The target was a PilZ domain-containing protein from Betaproteobacteria, or possibly one domain of it, and the binder was a helical miniprotein of 75 residues.

Target sequence: MDRMTERRRDRRIPLGCKVGIRLEGQAAPVVGTCVELSVGGLTIHSSHVPRMDEVFEIAVLPPEPGGVYQPLHARVRVRRCDGLAQPGLYAMGVEIVEVIK

Starting binder: QKKKEKKLIKKFLRKLRILYEIIDDPEASKEEIKKRLKELKKLFKIFKKIYGPNQNRANFYEYLYKKVVKKAKQQ

Predicted starting complex, target first:
């Protein structure tokens, strides 16, 4: 079996952006990490247990010195859900549905 | 209009991922990288024009664009 066909199917840009996840019925956002740009959108690690097609708002903070960039506010939809080896930590792939001013 | 914006975002993000990967590919030519960089730059300019002087919506995309451009220049 040729393993090279498996290794190139995911085109990814590694990131390290803090992300706030605004969930309905919660007073404070869940803080997580946007770890990459992948096929289907953003991959986010957090304590939130994701559900397929769940819709919510996020704020992504670029790690820029000097504070020049504003957070990106977006409404997103969950397209992929995974557990992580660390208990209580989950991965979700989200699609950007709308950019919020 | 939101549907057009969603398609443009997806196209921009896909081209970013492709270029980011190709920069490290030993079989990719410098000419191919330069061609894809030119295409990405054109698309990014369309993004900025759509959002106008208020750049808040483009802050994350500008970060991504600069990250990929920086990587391309370090090859």
């Amino acid at each position: 079996m040729d393993r090279m066909t498996e290794r190139r199917r995911d085109r990814r840009i590694p990131l390290g952006c803090k992300v706030g996840i605004r969930l309905e019925g919660q007073a404070a956002p869940v803080v997580g990490t946007c770890v990459e740009l992948s096929v289907g959108g953003l991959t986010i690690h957090s304590s939130h247990v994701p559900r397929m097609d769940e819709v919510f708002e996020i704020a992504v903070l670029p790690p820029e010195p000097g504070g020049v960039y504003q957070p990106l506010h977006a409404r997103v939809r969950v397209r992929r859900c995974d557990g992580l080896a660390q208990p209580g930590l989950y991965a979700m792939g989200v699609e950007i549905v709308e950019v919020i001013k | 209009q939101k549907k057009k914006e969603k398609k443009l975002i997806k196209k921009f993000l896909r081209k970013l991922r492709i270029l980011y990967e190709i920069i490290d590919d030993p079989e990719a030519s410098k000419e191919e990288i330069k061609k894809r960089l030119k295409e990405l730059k054109k698309l990014f300019k369309i993004f900025k024009k759509i959002y106008g002087p208020n750049q808040n919506r483009a802050n994350f995309y500008e970060y991504l664009y600069k990250k990929v451009v920086k990587k391309a220049k370090q090859q």

The site combined strands and loops. The binder's first helix ran from the target's Glu98 and Ile96 past Leu37 to Arg11, while its third helix faced the target's Leu15, Val60, Pro62 and Leu72. Nobody measured binding here: every structure and outcome was computed. Each step tested replacements on the incumbent, the best design so far.

## Step 1: Positions 20, 21, 64 and 67

Y20F + E21D + L64A + K67Y seemed, in the prediction, unfavorable to binding. The binder's Tyr20, Leu64 and Lys67 had together covered the target's Ile13, Pro14 and Leu15, while its Glu21 paired with the target's Arg11. Alanine may have left Leu15 exposed, but the variant could not be placed reliably, and no single replacement could be blamed.

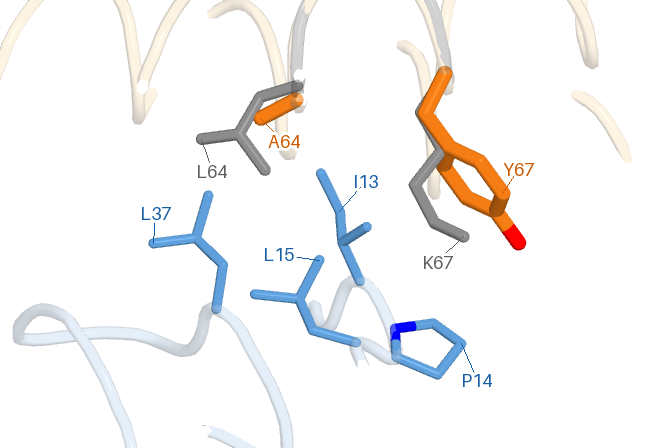
K67Y and L64A, overlaid on the earlier pose near the target's Ile13, Pro14 and Leu15, with old side chains gray, new ones orange and target residues blue. Here and below, any dashes link polar atoms that lie close in one sampled model; some don't hold up in repeat predictions, and the text doesn't count them.

## Step 2: Positions 5 and 18

With E5V + I18V, predicted affinity held about steady. The binder's Glu5 had only grazed the target's Val99, and its Ile18 had rested against the target's Arg11. Neither valine kept a steady contact, so those touches probably contributed little. The incumbent stayed.

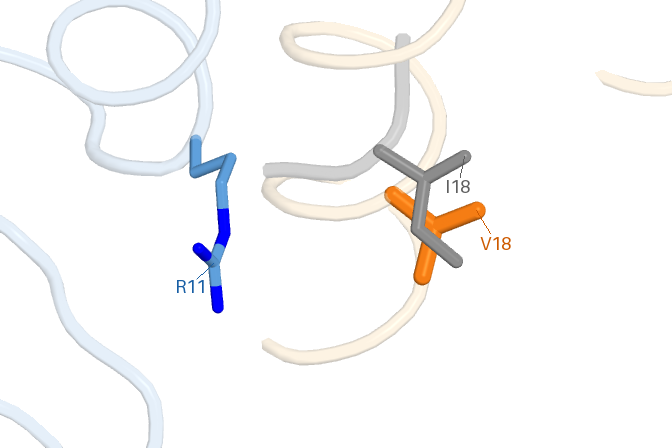
I18V beside the target's Arg11.

## Step 3: Positions 59 and 60

N59H + F60V probably weakened binding, by the model's account. The binder's Asn59 had leaned on the target's Gln70, and its Phe60 had sat among the target's Leu15, Leu42, Val60, Pro62 and Leu72. No dependable pose emerged. Valine was plausibly too small for that hydrophobic pocket, though the histidine may also have mattered.

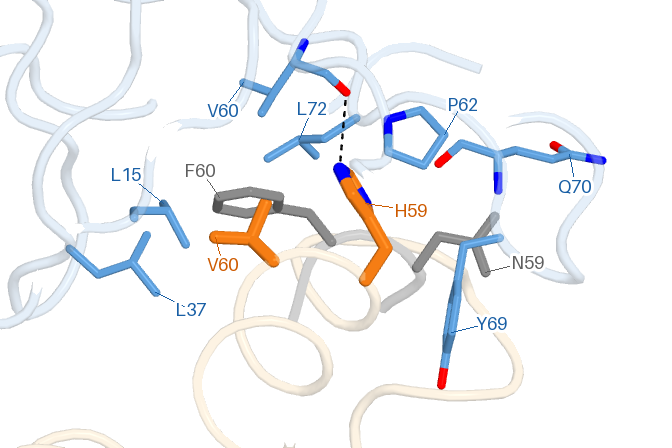
F60V and N59H with the target's Val60, Pro62, Gln70 and Leu72.

## Step 4: Positions 20 and 62

Next came Y20M + E62R, and modelled binding worsened. The binder's Tyr20 had lain against the target's Ile13 and Pro14, whereas its Glu62 hardly reached the target's Tyr69. A flexible methionine may be a poor substitute for a flat ring against proline, but the variant's position was too uncertain to tell.

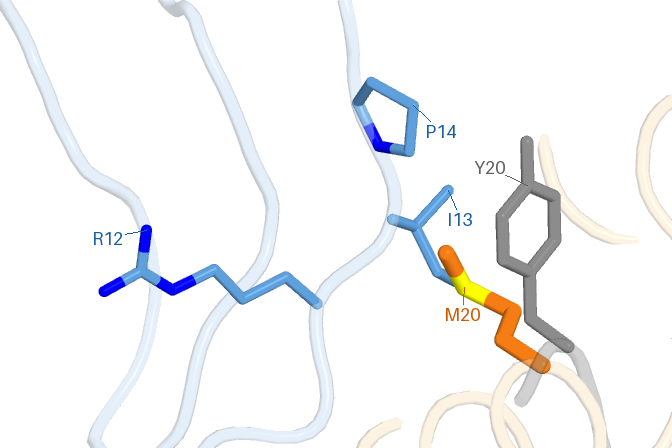
Y20M, overlaid on the earlier pose by the target's Arg12, Ile13 and Pro14.

## Step 5: Positions 13, 21, 60 and 66

The change was L13D + E21Q + F60Y + K66R, and the predicted hold was far looser, with no trustworthy pose. The binder's Leu13 had touched the target's Leu37, so aspartate would bring charge to a greasy surface, while Tyr60 would bring a hydroxyl to the hydrophobic pocket. Either could be costly. The binder also gave up the charge that paired with the target's Arg11; its Lys66 had been marginal.

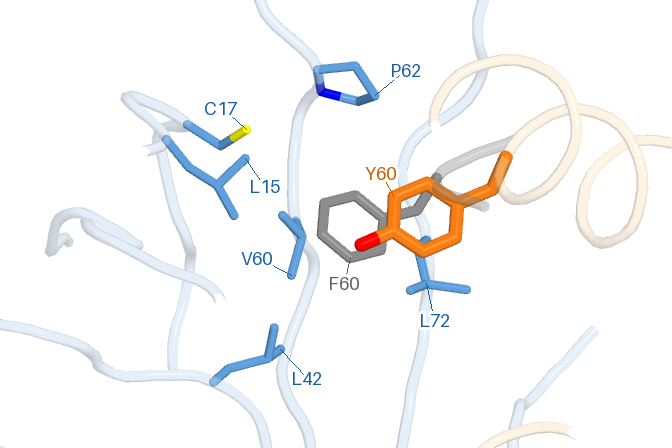
F60Y, overlaid on the earlier pose among the target's Leu15, Val60, Pro62 and Leu72.

## Step 6: Positions 5, 51, 59 and 60

Placed in the incumbent, E5M + Y51D + N59Q + F60L appeared to hurt predicted binding. The binder's Glu5 and Tyr51 had merely brushed the target's Val99, and its Asn59 had met the target's Gln70. Suspicion fell on losing the well-buried Phe60 ring, although the unresolved pose left that unconfirmed.

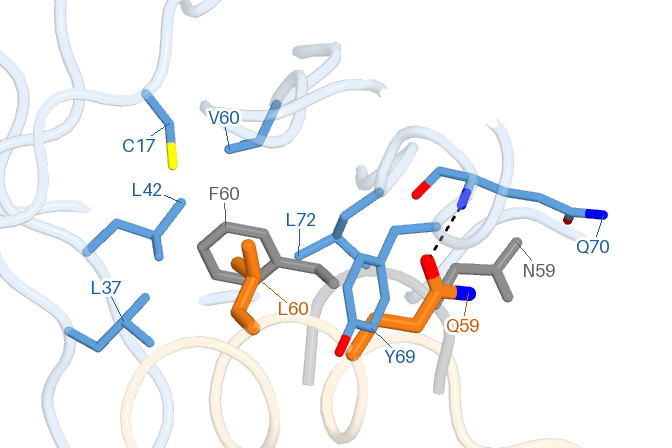
F60L and N59Q with the target's Leu42, Val60, Gln70 and Leu72.

## Step 7: Position 6

As a result of K6L, computed affinity increased. The binder's Lys6 had formed a salt bridge with the target's Glu95 but also sat near its like-charged Arg79. Leucine instead nestled against the target's Ile96 and Val97, presumably trading mixed electrostatics for hydrophobic burial. The binder's Lys10 gained a hydrogen bond to the target's Ile96 backbone, and its Glu5 paired with the target's Lys101. This became the incumbent.

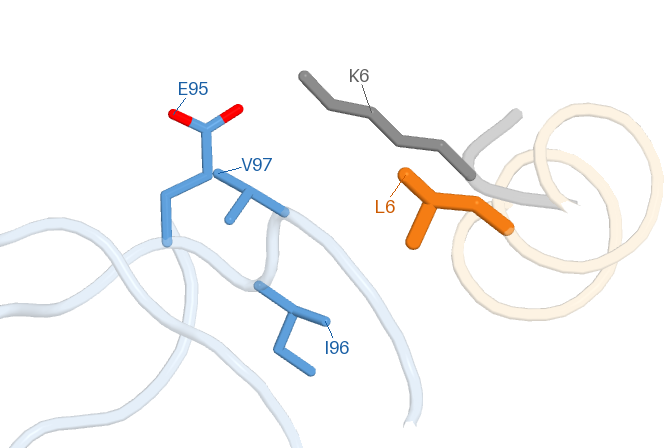
K6L beside the target's Glu95, Ile96 and Val97.

## Step 8: Positions 13 and 20

L13K + Y20F was expected to leave the binder holding much less tightly, and gave no credible pose. The binder's Tyr20, over the target's Ile13 and Pro14, lost only its hydroxyl, whereas its Leu13 became charged opposite the target's Leu37. The charge seemed the likelier cause, echoing step 5, but neither replacement was tested alone.

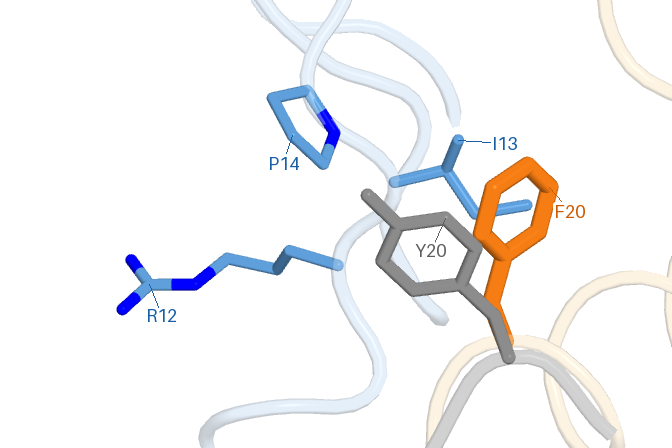
Y20F, overlaid on the earlier pose near the target's Ile13 and Pro14.

## Step 9: Positions 5, 21, 51 and 60

For E5D + E21W + Y51M + F60T, the prediction was poorer binding. The binder's Asp5 still paired with the target's Lys101, its Met51 reached the target's Val99, and its Trp21 exchanged the salt bridge to the target's Arg11 for a hydrogen bond to the Arg12 backbone. The binder's Thr60 hydrogen-bonded to the target's Val60 backbone but lost Pro62, Leu72 and the backbone bond to Gln70. An underfilled pocket may have outweighed the gains.

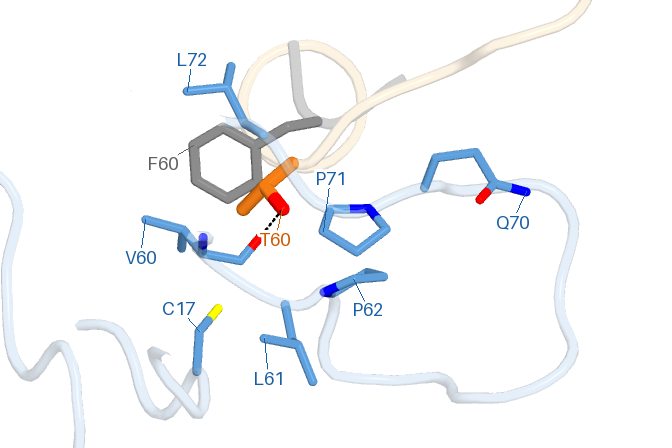
F60T among the target's Val60, Pro62, Gln70 and Leu72.

## Step 10: Positions 21 and 57

The change was E21A + R57Q, and the modelled hold was tighter. The binder's Ala21 still touched the target's Arg11 without the salt bridge, which was apparently dispensable. Its Gln57 added a hydrogen bond to the target's Gln70, where arginine had only rested; two amides can pair as donor and acceptor. The credit could not be divided, and both were carried forward.

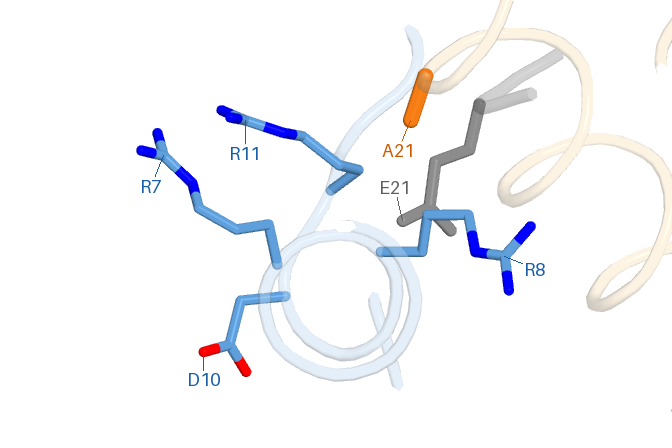
E21A near the target's Arg7 and Arg11.

## Step 11: Positions 5, 16, 27 and 64

E5K + L16D + E27A + L64N seemed strongly unfavorable to predicted binding, and the model found no convincing placement. The binder's Lys5 would face the target's Lys101, its Asp16 would bring charge near the target's Ile13, and its Asn64 would offer an amide to the target's Leu15. Any of these might have contributed. The binder's Glu27 had made no lasting contact.

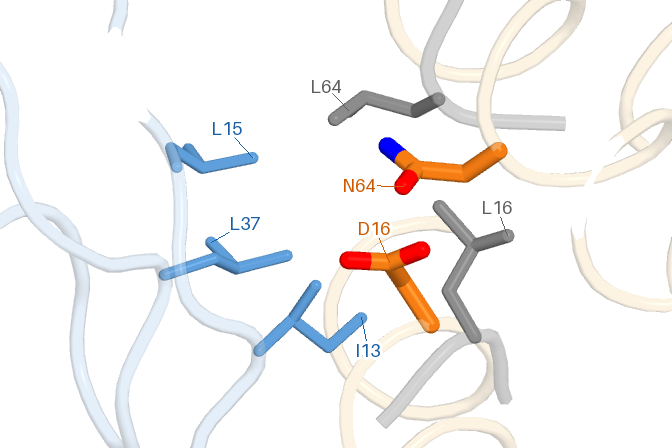
L64N and L16D, overlaid on the earlier pose by the target's Ile13, Leu15 and Leu37.

## Step 12: Positions 17, 59, 66 and 67

With R17V + N59S + K66D + K67I, predicted affinity rose. The binder's Val17 kept arginine's contacts with the target's Ile13, Leu37, Ser38 and Val39 and added Arg11, perhaps because a neutral side chain better suited hydrophobic and positive neighbors. The binder's Asp66 hydrogen-bonded to the target's Tyr69, and its Ala58 gained a backbone bond to the target's Val68. The binder's Ser59 stayed marginal, and its Ile67 largely lost lysine's contacts with the target's Ile13 to Leu15. All four entered the incumbent as a group.

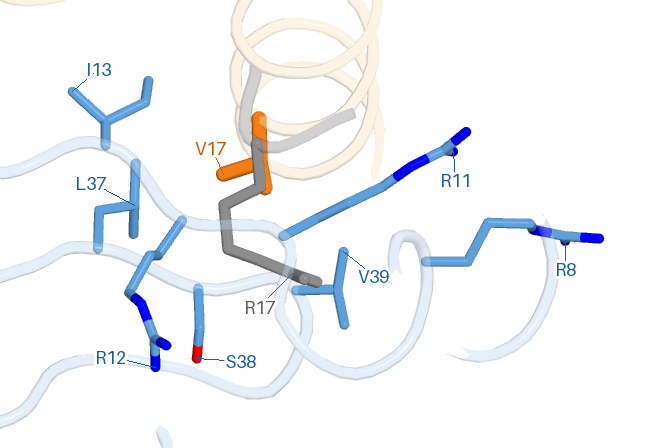
R17V among the target's Arg11, Ile13, Leu37 and Val39.

## Step 13: Positions 26 and 63

P26E + Y63Q probably left the binder far less tightly bound, according to the model. The binder's Tyr63 had spanned the target's Cys17, Pro62, Pro63 and Tyr69. Glutamine lost Cys17 and Pro62 while hydrogen-bonding to the target's Glu64 backbone, and the binder's Ala58 lost its backbone bonds to the target's Val68 and Gln70. Binder position 26 made no steady contact either way, though removing proline could have affected the fold.

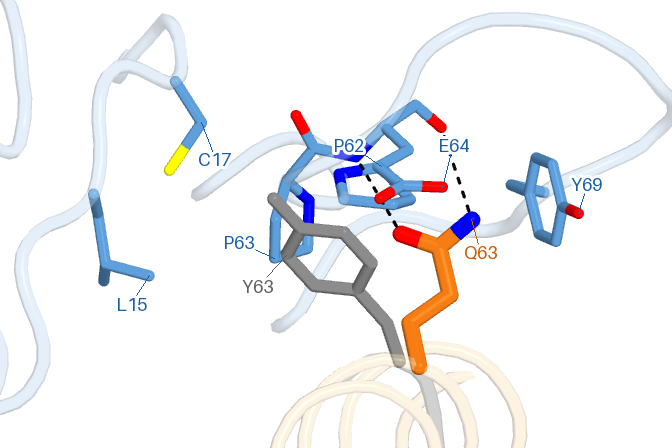
Y63Q with the target's Cys17, Pro62, Pro63, Glu64 and Tyr69.

## Step 14: Position 74

Next was Q74A, and computed binding was essentially unchanged. Near the end of the binder's third helix, neither side chain engaged the target steadily. The incumbent remained.

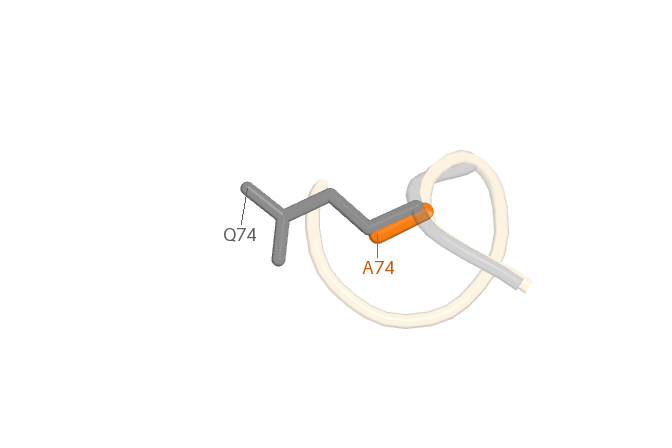
Q74A, with no target residue close enough to draw.

## Step 15: Position 63

The change was Y63A, and the predicted hold was looser. Alanine kept the target's Pro63 and Tyr69 but lost Cys17 and Pro62, and the binder's Ala58 lost its bond to the target's Val68. New contacts by the binder's Leu64 and Ile67 with the target's Pro63 did not compensate. This isolated replacement suggested that the ring's broad surface mattered.

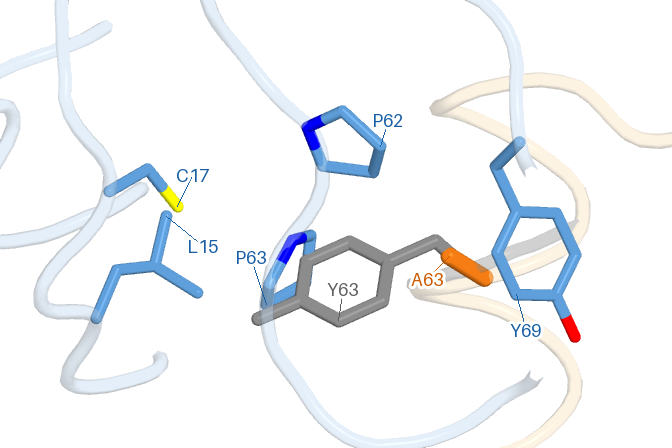
Y63A with the target's Cys17, Pro62, Pro63 and Tyr69.

## Step 16: Position 64

L64K appeared highly unfavorable to modelled binding. Lysine still touched the target's Leu15, as leucine had, but the pose shifted, and the binder's Gln57 and Ala58 lost their hydrogen bonds to the target's Val68 and Gln70. Presumably this hydrophobic spot could not accommodate a charge in the original arrangement.

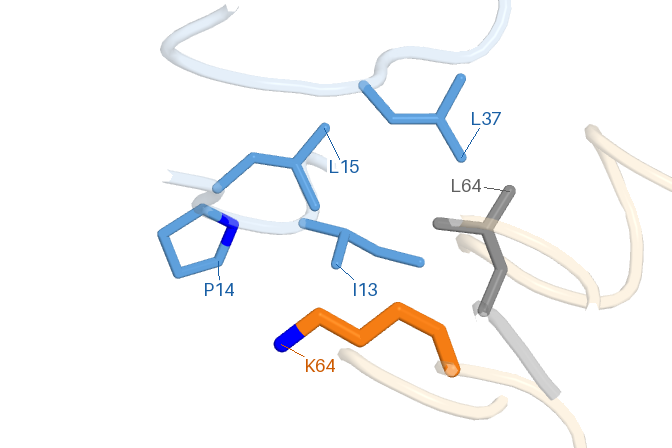
L64K near the target's Ile13, Leu15 and Leu37.

## Step 17: Position 5

After E5L, predicted affinity stayed about level. The binder lost its salt bridge to the target's terminal Lys101, and leucine found no stable partner. That peripheral charge pair was probably worth little, and the incumbent was kept.

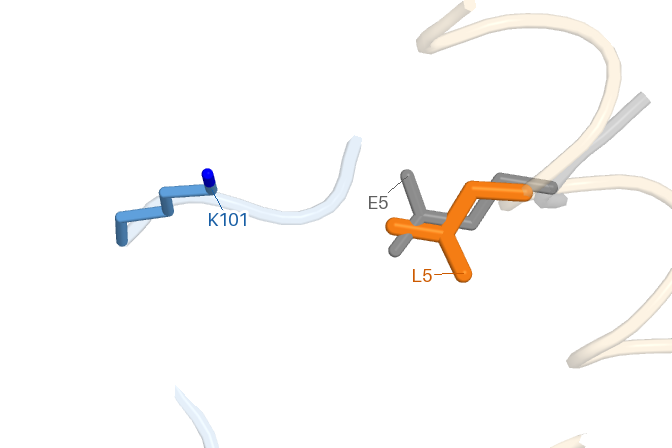
E5L near the target's Lys101.

## The design and the target's preferences

The best design was that of step 12, carrying K6L + R17V + E21A + R57Q + N59S + K66D + K67I. It had a confidently modelled interface and was predicted to bind far better than the start.

Final binder: QKKKELKLIKKFLRKLVILYAIIDDPEASKEEIKKRLKELKKLFKIFKKIYGPNQNQASFYEYLYDIVVKKAKQQ

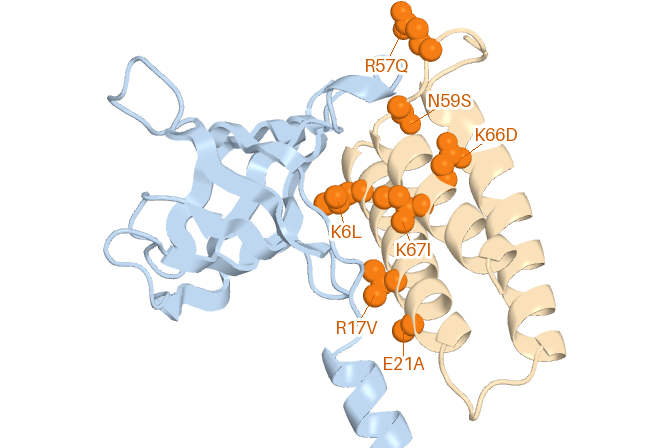
The whole final complex, with the target pale blue, the binder pale orange and side chains that differ from the start as orange spheres.

The predictions favored hydrophobic side chains on the target's hydrophobic patches. Single replacements supported the binder's Leu6 against the target's Ile96 and Val97, its Tyr63 across the target's Cys17 and Pro62, and its Leu64 on the target's Leu15. Grouped replacements pointed, less firmly, to keeping the binder's Phe60 in the pocket by the target's Val60 and Leu72, its Leu13 on the target's Leu37, and its Tyr20 over the target's Pro14.

Also in groups, the predictions favored small neutral residues at binder positions 17 and 21, beside the target's Arg11, and hydrogen-bonding side chains at 57 and 66, facing the target's Gln70 and Tyr69. They argued against charge at binder positions 13 and 64, against shrinking the rings at 60 and 63, and against disturbing the backbone bonds from the binder's Ala58 to the target's Val68 and Gln70. The salt bridges from binder positions 5 and 21 appeared optional.